Client: The target is a lysozyme inhibitor LprI-like N-terminal domain-containing protein from Roseobacteraceae: MRLVCMFALLAATAPSWAAAQSFPCRSEATQMELTQCAYEDWQAADAELNRAWKIVKPKADRRGQGQGLLQAQRAWLQFRDATCDAERNQYEGGTIAPMIGFACLARVTRTRTQELWQYDY

The starting binder is a nanobody: QVQLQESGGGLVQAGGSLRLSCAASGNTFSFINMGWYRQAPGKEREFVAAINYFGITKYADSVKGRFTISRDNAKNTVYLQMNSLKPEDTAVYYCASLNSGYWGQGTQVTVSS

Here is the predicted structure of the unmutated complex.
């Protein structure tokens, strides 16, 4: 398995096509609209994480701690996917399941971003 | 364990066409946002094309109008149709699961003049 550009996290030219602003999902929207809103919220959370990473990873590198932080981030990506797949599977077969998955990804990603800021020194 | 397997590379004459495939396996989120990158000898890996969960696409300027990215969700497979190939398109082409940091092993594309 190749994670060669993890400090790049696909950042080596990853396109941005998420909405420039996230806004709250409407409670009256259709299920498809709610799913798209949750997806866009996750993309916003992912962008915030990548911004934090670009700031804190070089600082960790200068302290000689960059490889450890990278290993932790790789493990976190596996955790993110596994935990959100487990949460989504509670609704397996339902039209809500993709929205639950994206909402979970957004939530877990924002929590990780807060943890990453602890390396901003 | 997420795996991305590219196929469809090869040798082709300039002006010809190739279709690359990338089959994704692993967890639910390995096939949400997908992309193609390429790396020529001595150069940095560069963006080629991407397709998101809803089918919206983006392309590098150097390939617009010649390359088309598409997806087949039933097969968990993303494709890159490459038309009007040029020697400058010669590279190893990599499939990527965007936002997850997984890469395929790459498939060689060689365009002879």
């Amino acid at each position: 398995m190749r994670l060669v550009c993890m400090f790049a996290l696909l950042a080596a030219t990853a396109p941005s096509w998420a909405a420039a602003q996230s806004f709250p999902c409407r409670s009256e929207a259709t299920q498809m609209e709610l799913t798209q809103c949750a997806y866009e919220d996750w993309q916003a959370a992912d962008a915030e994480l990548n911004r934090a990473w670009k700031i804190v990873k070089p600082k960790a590198d200068r302290r000689g701690q960059g490889q450890g932080l990278l290993q932790a981030q790789r493990a976190w990506l596996q955790f993110r996917d596994a935990t959100c797949d487990a949460e989504r599977n509670q609704y397996e077969g339902g039209t809500i399941a993709p929205m639950i998955g994206f909402a979970c990804l957004a939530r877990v990603t924002r929590t990780r971003t807060q943890e990453l800021w602890q390396y901003d020194y | 364990q997420v795996q991305l397997q590219e196929s469809g590379g090869g040798l082709v004459q300039a002006g010809g066409s190739l279709r690359l495939s990338c089959a994704a396996s692993g967890n639910t989120f390995s096939f949400i946002n997908m992309g193609w990158y390429r790396q020529a000898p001595g150069k940095e890996r560069e963006f080629v094309a991407a397709i998101n969960y809803f089918g919206i696409t983006k392309y590098a300027d150097s390939v617009k109008g010649r390359f088309t990215i598409s997806r087949d969700n039933a097969k968990n497979t993303v494709y890159l149709q490459m038309n009007s190939l040029k020697p400058e398109d010669t590279a190893v082409y990599y499939c990527a699961s965007l936002n997850s940091g997984y890469w395929g092993q790459g498939t060689q594309v060689t365009v002879s003049s």

Where do they meet?

Consultant: On a mostly helical surface. The binder's CDR1 lies across target Asp81, Asp85, Tyr39, Trp42 and Phe102. CDR2 meets target Pro15, Trp17 and Tyr39, while CDR3 reaches target Asp46 and Arg80. Numbering is sequential along each chain, not an antibody scheme. All structures and binding outcomes here are computed predictions, not measurements.

Client: Each variant edits the binder that is best so far, the incumbent. How would you categorise phenylalanine 29 to isoleucine, isoleucine 51 to arginine, asparagine 99 to threonine and glycine 101 to proline?

Consultant: Strongly affinity-reducing, by prediction. No reliable pose emerges. Binder Phe29 originally rests against target Asp81, Asp85 and Leu105, and binder Asn99 hydrogen-bonds to target Asp46. Disturbing either could matter, but no edit is isolated.

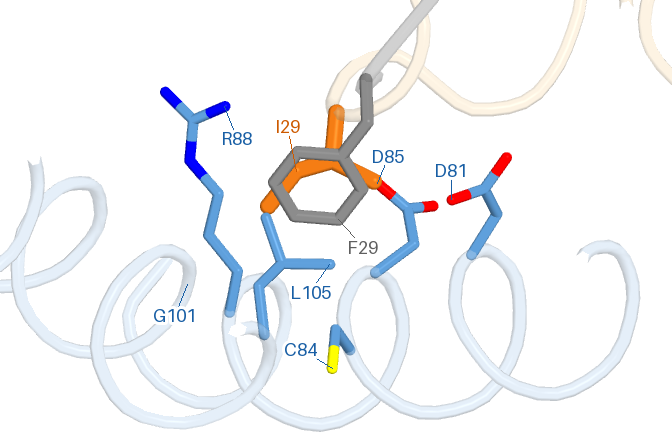
Phenylalanine 29 to isoleucine near target Asp81, Asp85 and Leu105, with the old side chain gray, the new one orange and target residues blue. Throughout, dashed lines are the polar contacts of just the one model drawn; the text follows the consensus of the predictions, so the two can differ.

Client: Is the variant with asparagine 33 to leucine, lysine 58 to valine, leucine 98 to valine and glycine 101 to isoleucine predicted to bind weaker or stronger?

Consultant: Much weaker, the predictions suggest, with no trustworthy placement. Leucine cannot make binder Asn33's hydrogen bonds to target Tyr39 and Gln43, and valine lacks binder Lys58's reach toward the backbone of target Ser16. Both losses may contribute.

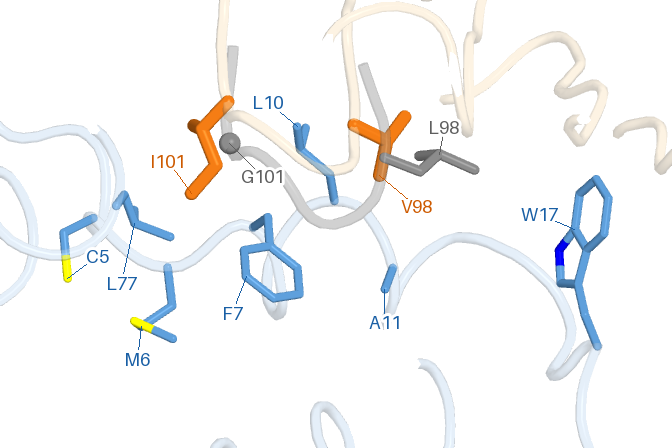
Glycine 101 to isoleucine and leucine 98 to valine, with target Met6, Leu10 and Trp17.

Client: What's the likely effect of asparagine 52 to leucine, phenylalanine 54 to proline, asparagine 99 to arginine and serine 100 to proline?

Consultant: Likely a large loss in predicted binding, and the pose is uncertain. The binder gives up the ring lying against target Gln36 and Tyr39, and the serine that bonds to target Arg80. The prolines could also distort their loops.

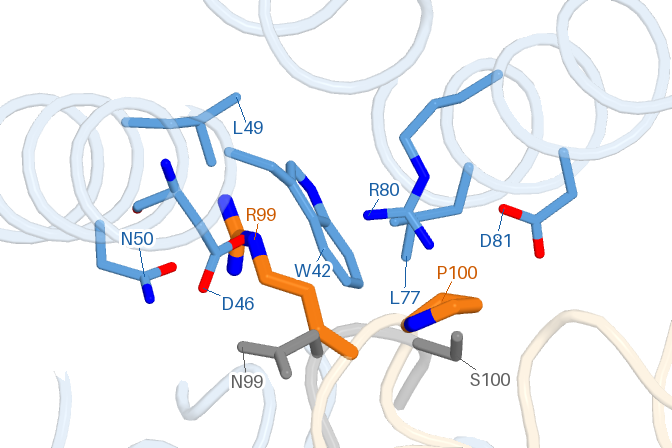
Asparagine 99 to arginine and serine 100 to proline, overlaid on the earlier pose near target Asp46 and Arg80.

Client: Briefly, what follows from isoleucine 32 to methionine, asparagine 52 to leucine, asparagine 99 to leucine and tyrosine 102 to threonine?

Consultant: A steep predicted decline, without a dependable pose. Binder Ile32 normally nestles against target Trp42 and Phe102, where methionine may fit differently. The new binder Leu99 also has no polar group to offer target Asp46.

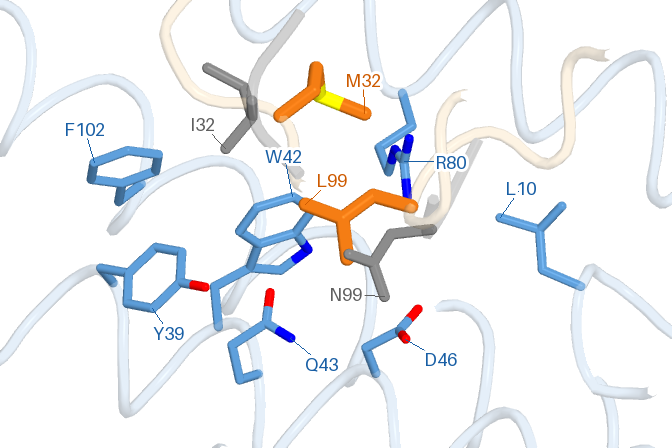
Asparagine 99 to leucine and isoleucine 32 to methionine, overlaid on the earlier pose near target Trp42, Asp46 and Phe102.

Client: Is the variant with threonine 28 to isoleucine, phenylalanine 29 to serine, asparagine 99 to histidine and glycine 101 to leucine expected to be a stronger binder?

Consultant: Yes, predicted stronger, and it becomes the incumbent. Binder Ser29 trades the ring's broad contact for side-chain and backbone hydrogen bonds to target Asp85, which the backbone of binder Ile28 also engages. Binder Asn27 and Ser30 gain bonds to target Asp85 and Asp81 respectively, so hydrogen-bond donors seem to suit this acidic patch.

Binder His99 preserves the asparagine's contacts, and binder Leu101 reaches target Val4, Met6 and Leu77. Binder Asn33 loses its bond to target Gln43. The credit belongs to the set.

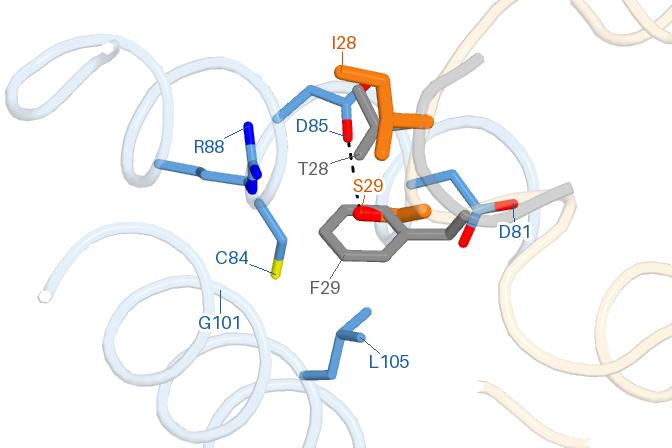
Phenylalanine 29 to serine and threonine 28 to isoleucine, with target Asp81, Asp85 and Arg88.

Client: How would you categorise asparagine 33 to aspartate?

Consultant: Affinity-enhancing, by prediction, so it carries forward. Binder Asp33 touches and hydrogen-bonds to target Tyr39 just as the asparagine does, while binder His99 gains a bond to target Gln43. The benefit may be indirect, with the new charge helping to orient the histidine.

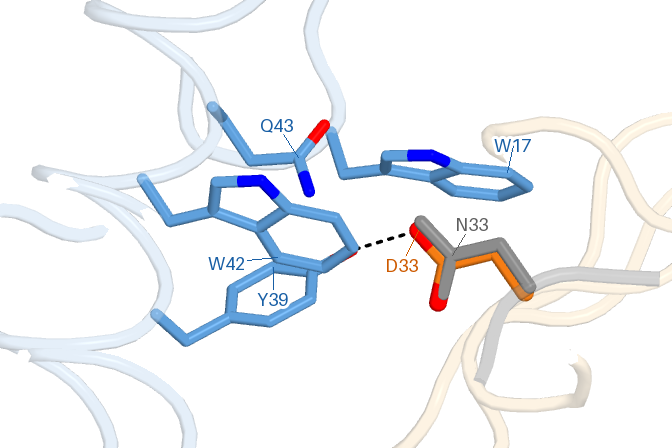
Asparagine 33 to aspartate, with target Tyr39, Trp42 and Gln43.

Client: Is the asparagine 27 to leucine variant expected to bind weaker or stronger?

Consultant: Probably neither; it is predicted roughly equal, so the incumbent stays. Binder Leu27 gives up a hydrogen bond to target Asp85 and adds contact with target Ala82. These plausibly cancel.

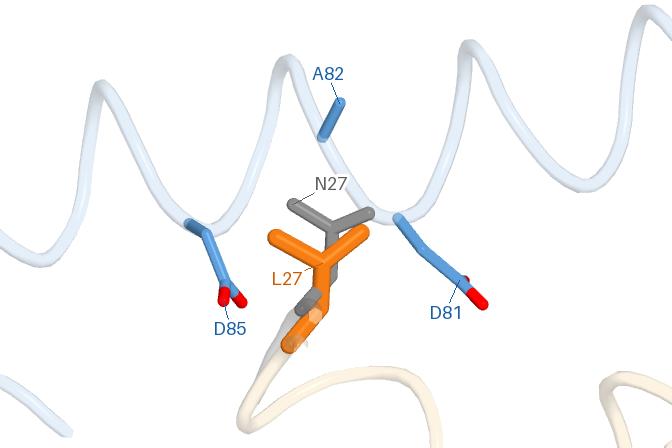
Asparagine 27 to leucine, with target Asp81, Ala82 and Asp85.

Client: What's the likely effect of isoleucine 28 to threonine, histidine 99 to asparagine and leucine 101 to glycine?

Consultant: Likely a loss in binding, as modelled. Binder Thr28 retains the backbone bond to target Asp85, but binder Asn99 lacks the histidine's bonds to target Gln43 and Asp46. Glycine also removes binder Leu101's contact, which in the incumbent is with target Leu10. That points to the CDR3 edits, without separating them.

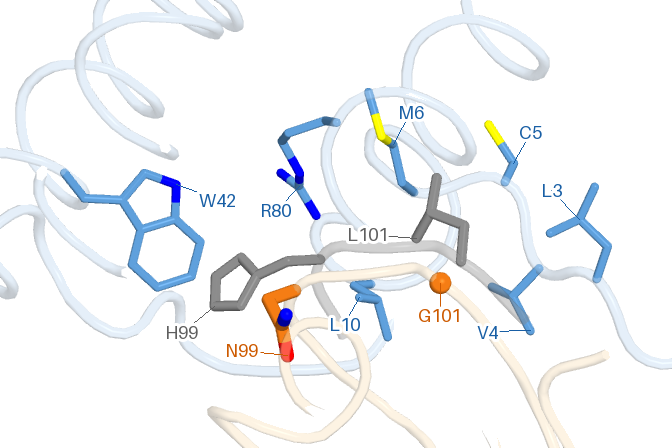
Histidine 99 to asparagine and leucine 101 to glycine, with target Leu10, Trp42 and Arg80.

Client: In brief, what comes of isoleucine 28 to valine, isoleucine 32 to valine, aspartate 33 to glutamine and tyrosine 53 to threonine?

Consultant: A sharp predicted decline, with no convincing arrangement. Binder Ile32, Asp33 and Tyr53 all meet target Tyr39. Shrinking two and lengthening the other may spoil the fit around that ring.

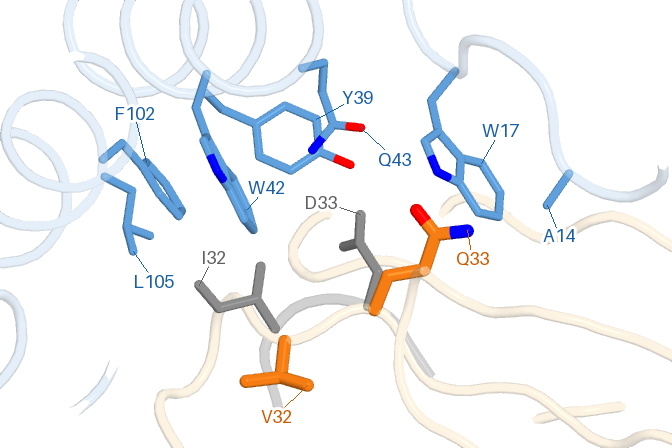
Isoleucine 32 to valine and aspartate 33 to glutamine, overlaid on the earlier pose near target Tyr39, Trp42 and Phe102.

Client: Is the binder predicted to get stronger with serine 29 to isoleucine, asparagine 52 to aspartate, histidine 99 to asparagine and leucine 101 to glycine?

Consultant: No, it is predicted far weaker, and the pose moves. Binder Ile29 touches more of the target, including Cys84 and Leu105, but forfeits the hydrogen bonds to target Asp85. The CDR3 edits again drop the links to target Gln43, Asp46 and Leu10. Binder Asp52's added contact with target Tyr39 evidently doesn't compensate.

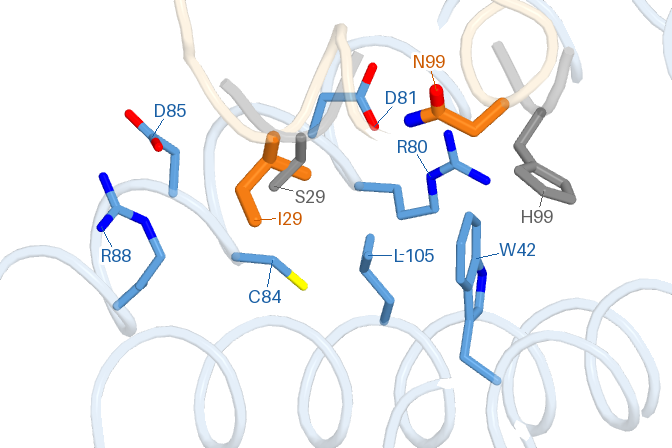
Serine 29 to isoleucine and histidine 99 to asparagine, with target Trp42, Asp85 and Leu105.

Client: Categorise isoleucine 28 to asparagine, serine 30 to tyrosine and lysine 58 to tryptophan.

Consultant: Strongly affinity-reducing, as modelled. The backbones of binder residues 28 and 29 let go of target Asp85, and binder Tyr30 only grazes target Asp81, to which the serine bonds. Binder Trp58 still meets target Trp17 but loses the bond to target Ser16. The eroded polar network is a likely cause.

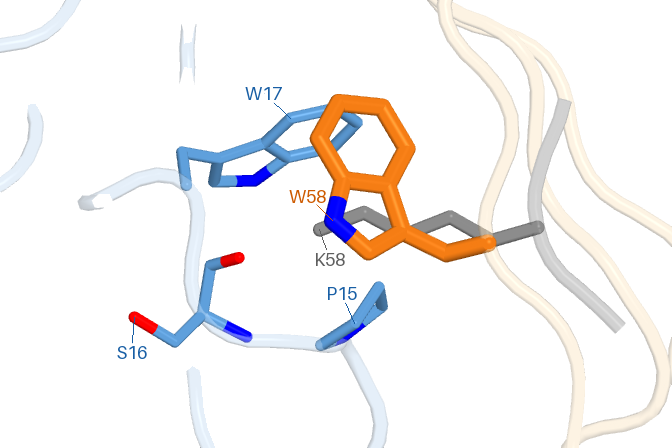
Lysine 58 to tryptophan, with target Pro15, Ser16 and Trp17.

Client: With serine 29 to phenylalanine, asparagine 52 to aspartate, leucine 98 to valine and histidine 99 to asparagine, is the variant predicted to bind weaker or stronger?

Consultant: Far weaker, by prediction; no credible pose is found. This removes the binder side chains that bond to target Asp85 at position 29 and target Gln43 at 99. Yet the starting binder docks with Phe29 and Asn99, so those reversions may not explain everything.

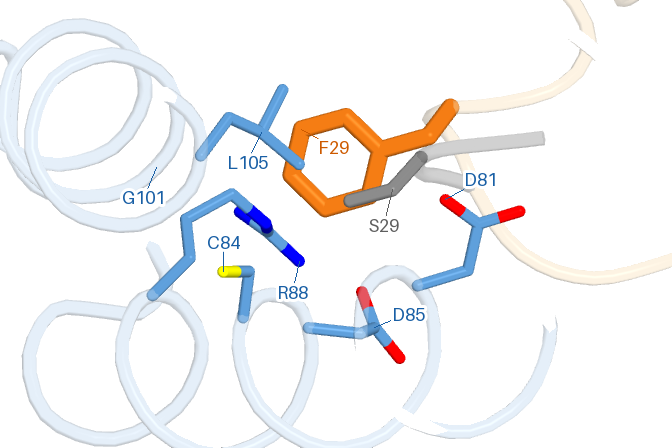
Serine 29 to phenylalanine, with target Asp81, Asp85 and Leu105.

Client: What's the likely effect of isoleucine 28 to threonine, isoleucine 32 to valine, asparagine 52 to arginine and tyrosine 53 to phenylalanine?

Consultant: Likely a large loss in computed binding. The edited positions keep their partners, and binder Arg52 even adds a hydrogen bond to target Tyr39 and a salt bridge with target Glu40. Binder Ile56 slips off target Trp17, but the contacts don't explain so large a drop.

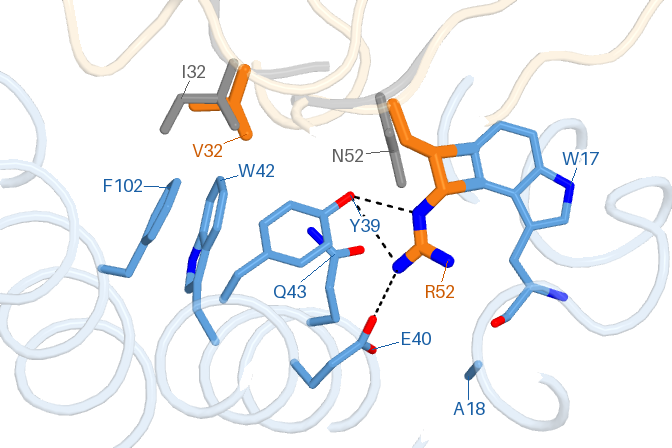
Isoleucine 32 to valine and asparagine 52 to arginine, with target Trp17, Tyr39 and Glu40.

Client: Sum up isoleucine 28 to valine, serine 29 to asparagine, serine 30 to proline and isoleucine 51 to valine.

Consultant: A predicted decline. Binder residues 28 to 30 lose their hydrogen bonds to target Asp81 and Asp85 and make no lasting contact. Proline cannot donate a hydrogen bond and may reshape the loop. Binder position 51 stays peripheral.

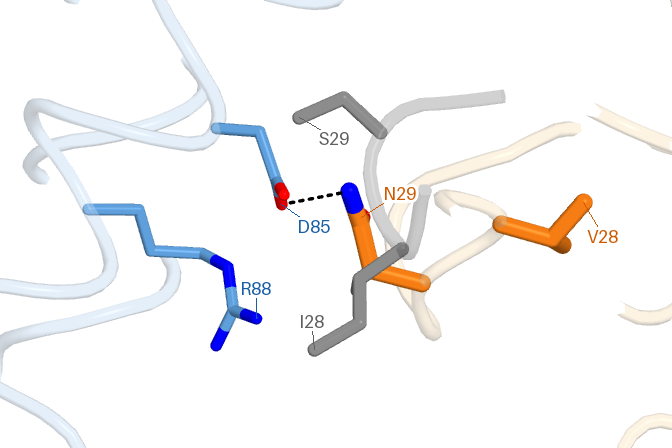
Serine 29 to asparagine and isoleucine 28 to valine near target Asp85 and Arg88, with the old binder overlaid on the new pose.

Client: Is the variant with isoleucine 51 to valine, phenylalanine 54 to leucine, isoleucine 56 to phenylalanine and serine 100 to proline expected to be stronger?

Consultant: No, predicted weaker. Binder Leu54 keeps the ring's partners, but binder Phe56 only brushes target Trp17. Binder Pro100 exchanges hydrogen bonds to target Arg80 and Asp81 for contact with target Leu77. The pose changes and binder Ser29 leaves target Asp85, a loss that new contacts from binder Asn27 and Ile28 apparently don't offset.

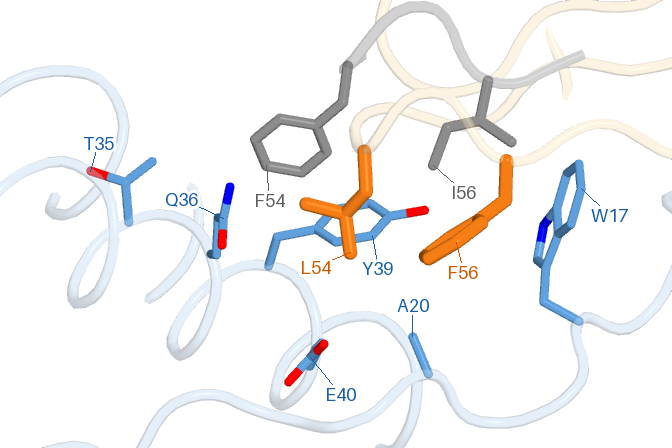
Phenylalanine 54 to leucine and isoleucine 56 to phenylalanine, with target Trp17, Gln36 and Tyr39.

Client: How would you categorise asparagine 27 to leucine, leucine 101 to tryptophan and tyrosine 102 to leucine?

Consultant: Affinity-enhancing, by prediction, making this the incumbent. Where binder Leu101 meets target Leu10, Trp101 spreads across target Ala11, Trp53, Gln73 and Leu77, a largely nonpolar patch suited to a broad ring. Binder Leu27 is predicted neutral on its own and binder Leu102 makes no stable contact. The tryptophan is therefore the plausible driver, though it isn't isolated here.

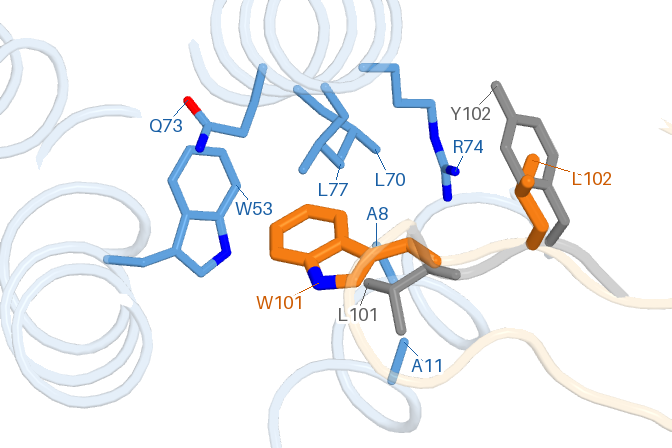
Leucine 101 to tryptophan and tyrosine 102 to leucine, with target Ala11, Trp53, Gln73 and Leu77.

Client: Is the tryptophan 101 to glycine variant expected to bind weaker or stronger?

Consultant: Much weaker, as modelled, and the pose becomes unreliable. Glycine leaves nothing to cover target Ala11, Trp53, Gln73 and Leu77. This lone edit shows that the modelled complex depends on binder Trp101, even though the starting binder manages a pose with glycine there.

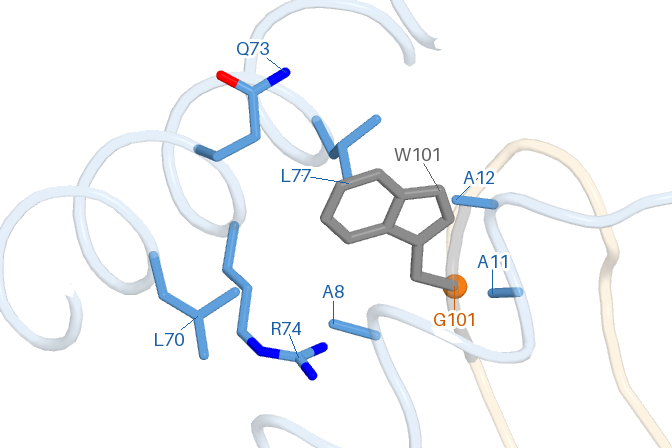
Tryptophan 101 to glycine, overlaid on the earlier pose near target Ala11, Gln73 and Leu77.

Client: Which design is best overall?

Consultant: The one carrying binder Leu27, Ile28, Ser29, Asp33, His99, Trp101 and Leu102. It is predicted to bind far better than the start, with a confidently modelled interface: QVQLQESGGGLVQAGGSLRLSCAASGLISSFIDMGWYRQAPGKEREFVAAINYFGITKYADSVKGRFTISRDNAKNTVYLQMNSLKPEDTAVYYCASLHSWLWGQGTQVTVSS

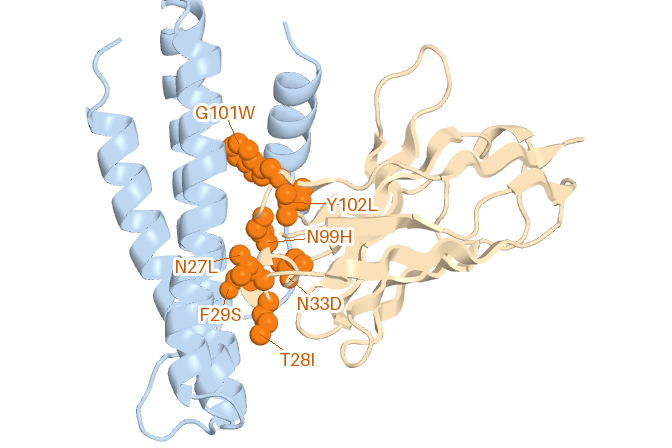
The final complex, with the target pale blue, the binder pale orange and side chains that differ from the start as orange spheres.

Client: What does this target want from a binder?

Consultant: The predictions favor a large aromatic at binder position 101, against target Trp53 and Leu77. They favor small hydrogen-bond donors at binder 29, 30 and 100 for target Asp85, Asp81 and Arg80, plus aspartate at binder 33 and histidine at 99 around target Tyr39, Gln43 and Asp46. Binder Ile32, Tyr53 and Phe54 supply nonpolar contact around target Tyr39, while binder Lys58 holds the target's Ser16 loop. Binder position 27 accepts asparagine or leucine.

They argue against returning binder 101 to glycine. More tentatively, since these edits come in groups, they disfavor prolines in the binding loops, replacing binder Asn52, and trading CDR1's hydrogen bonds for bulk.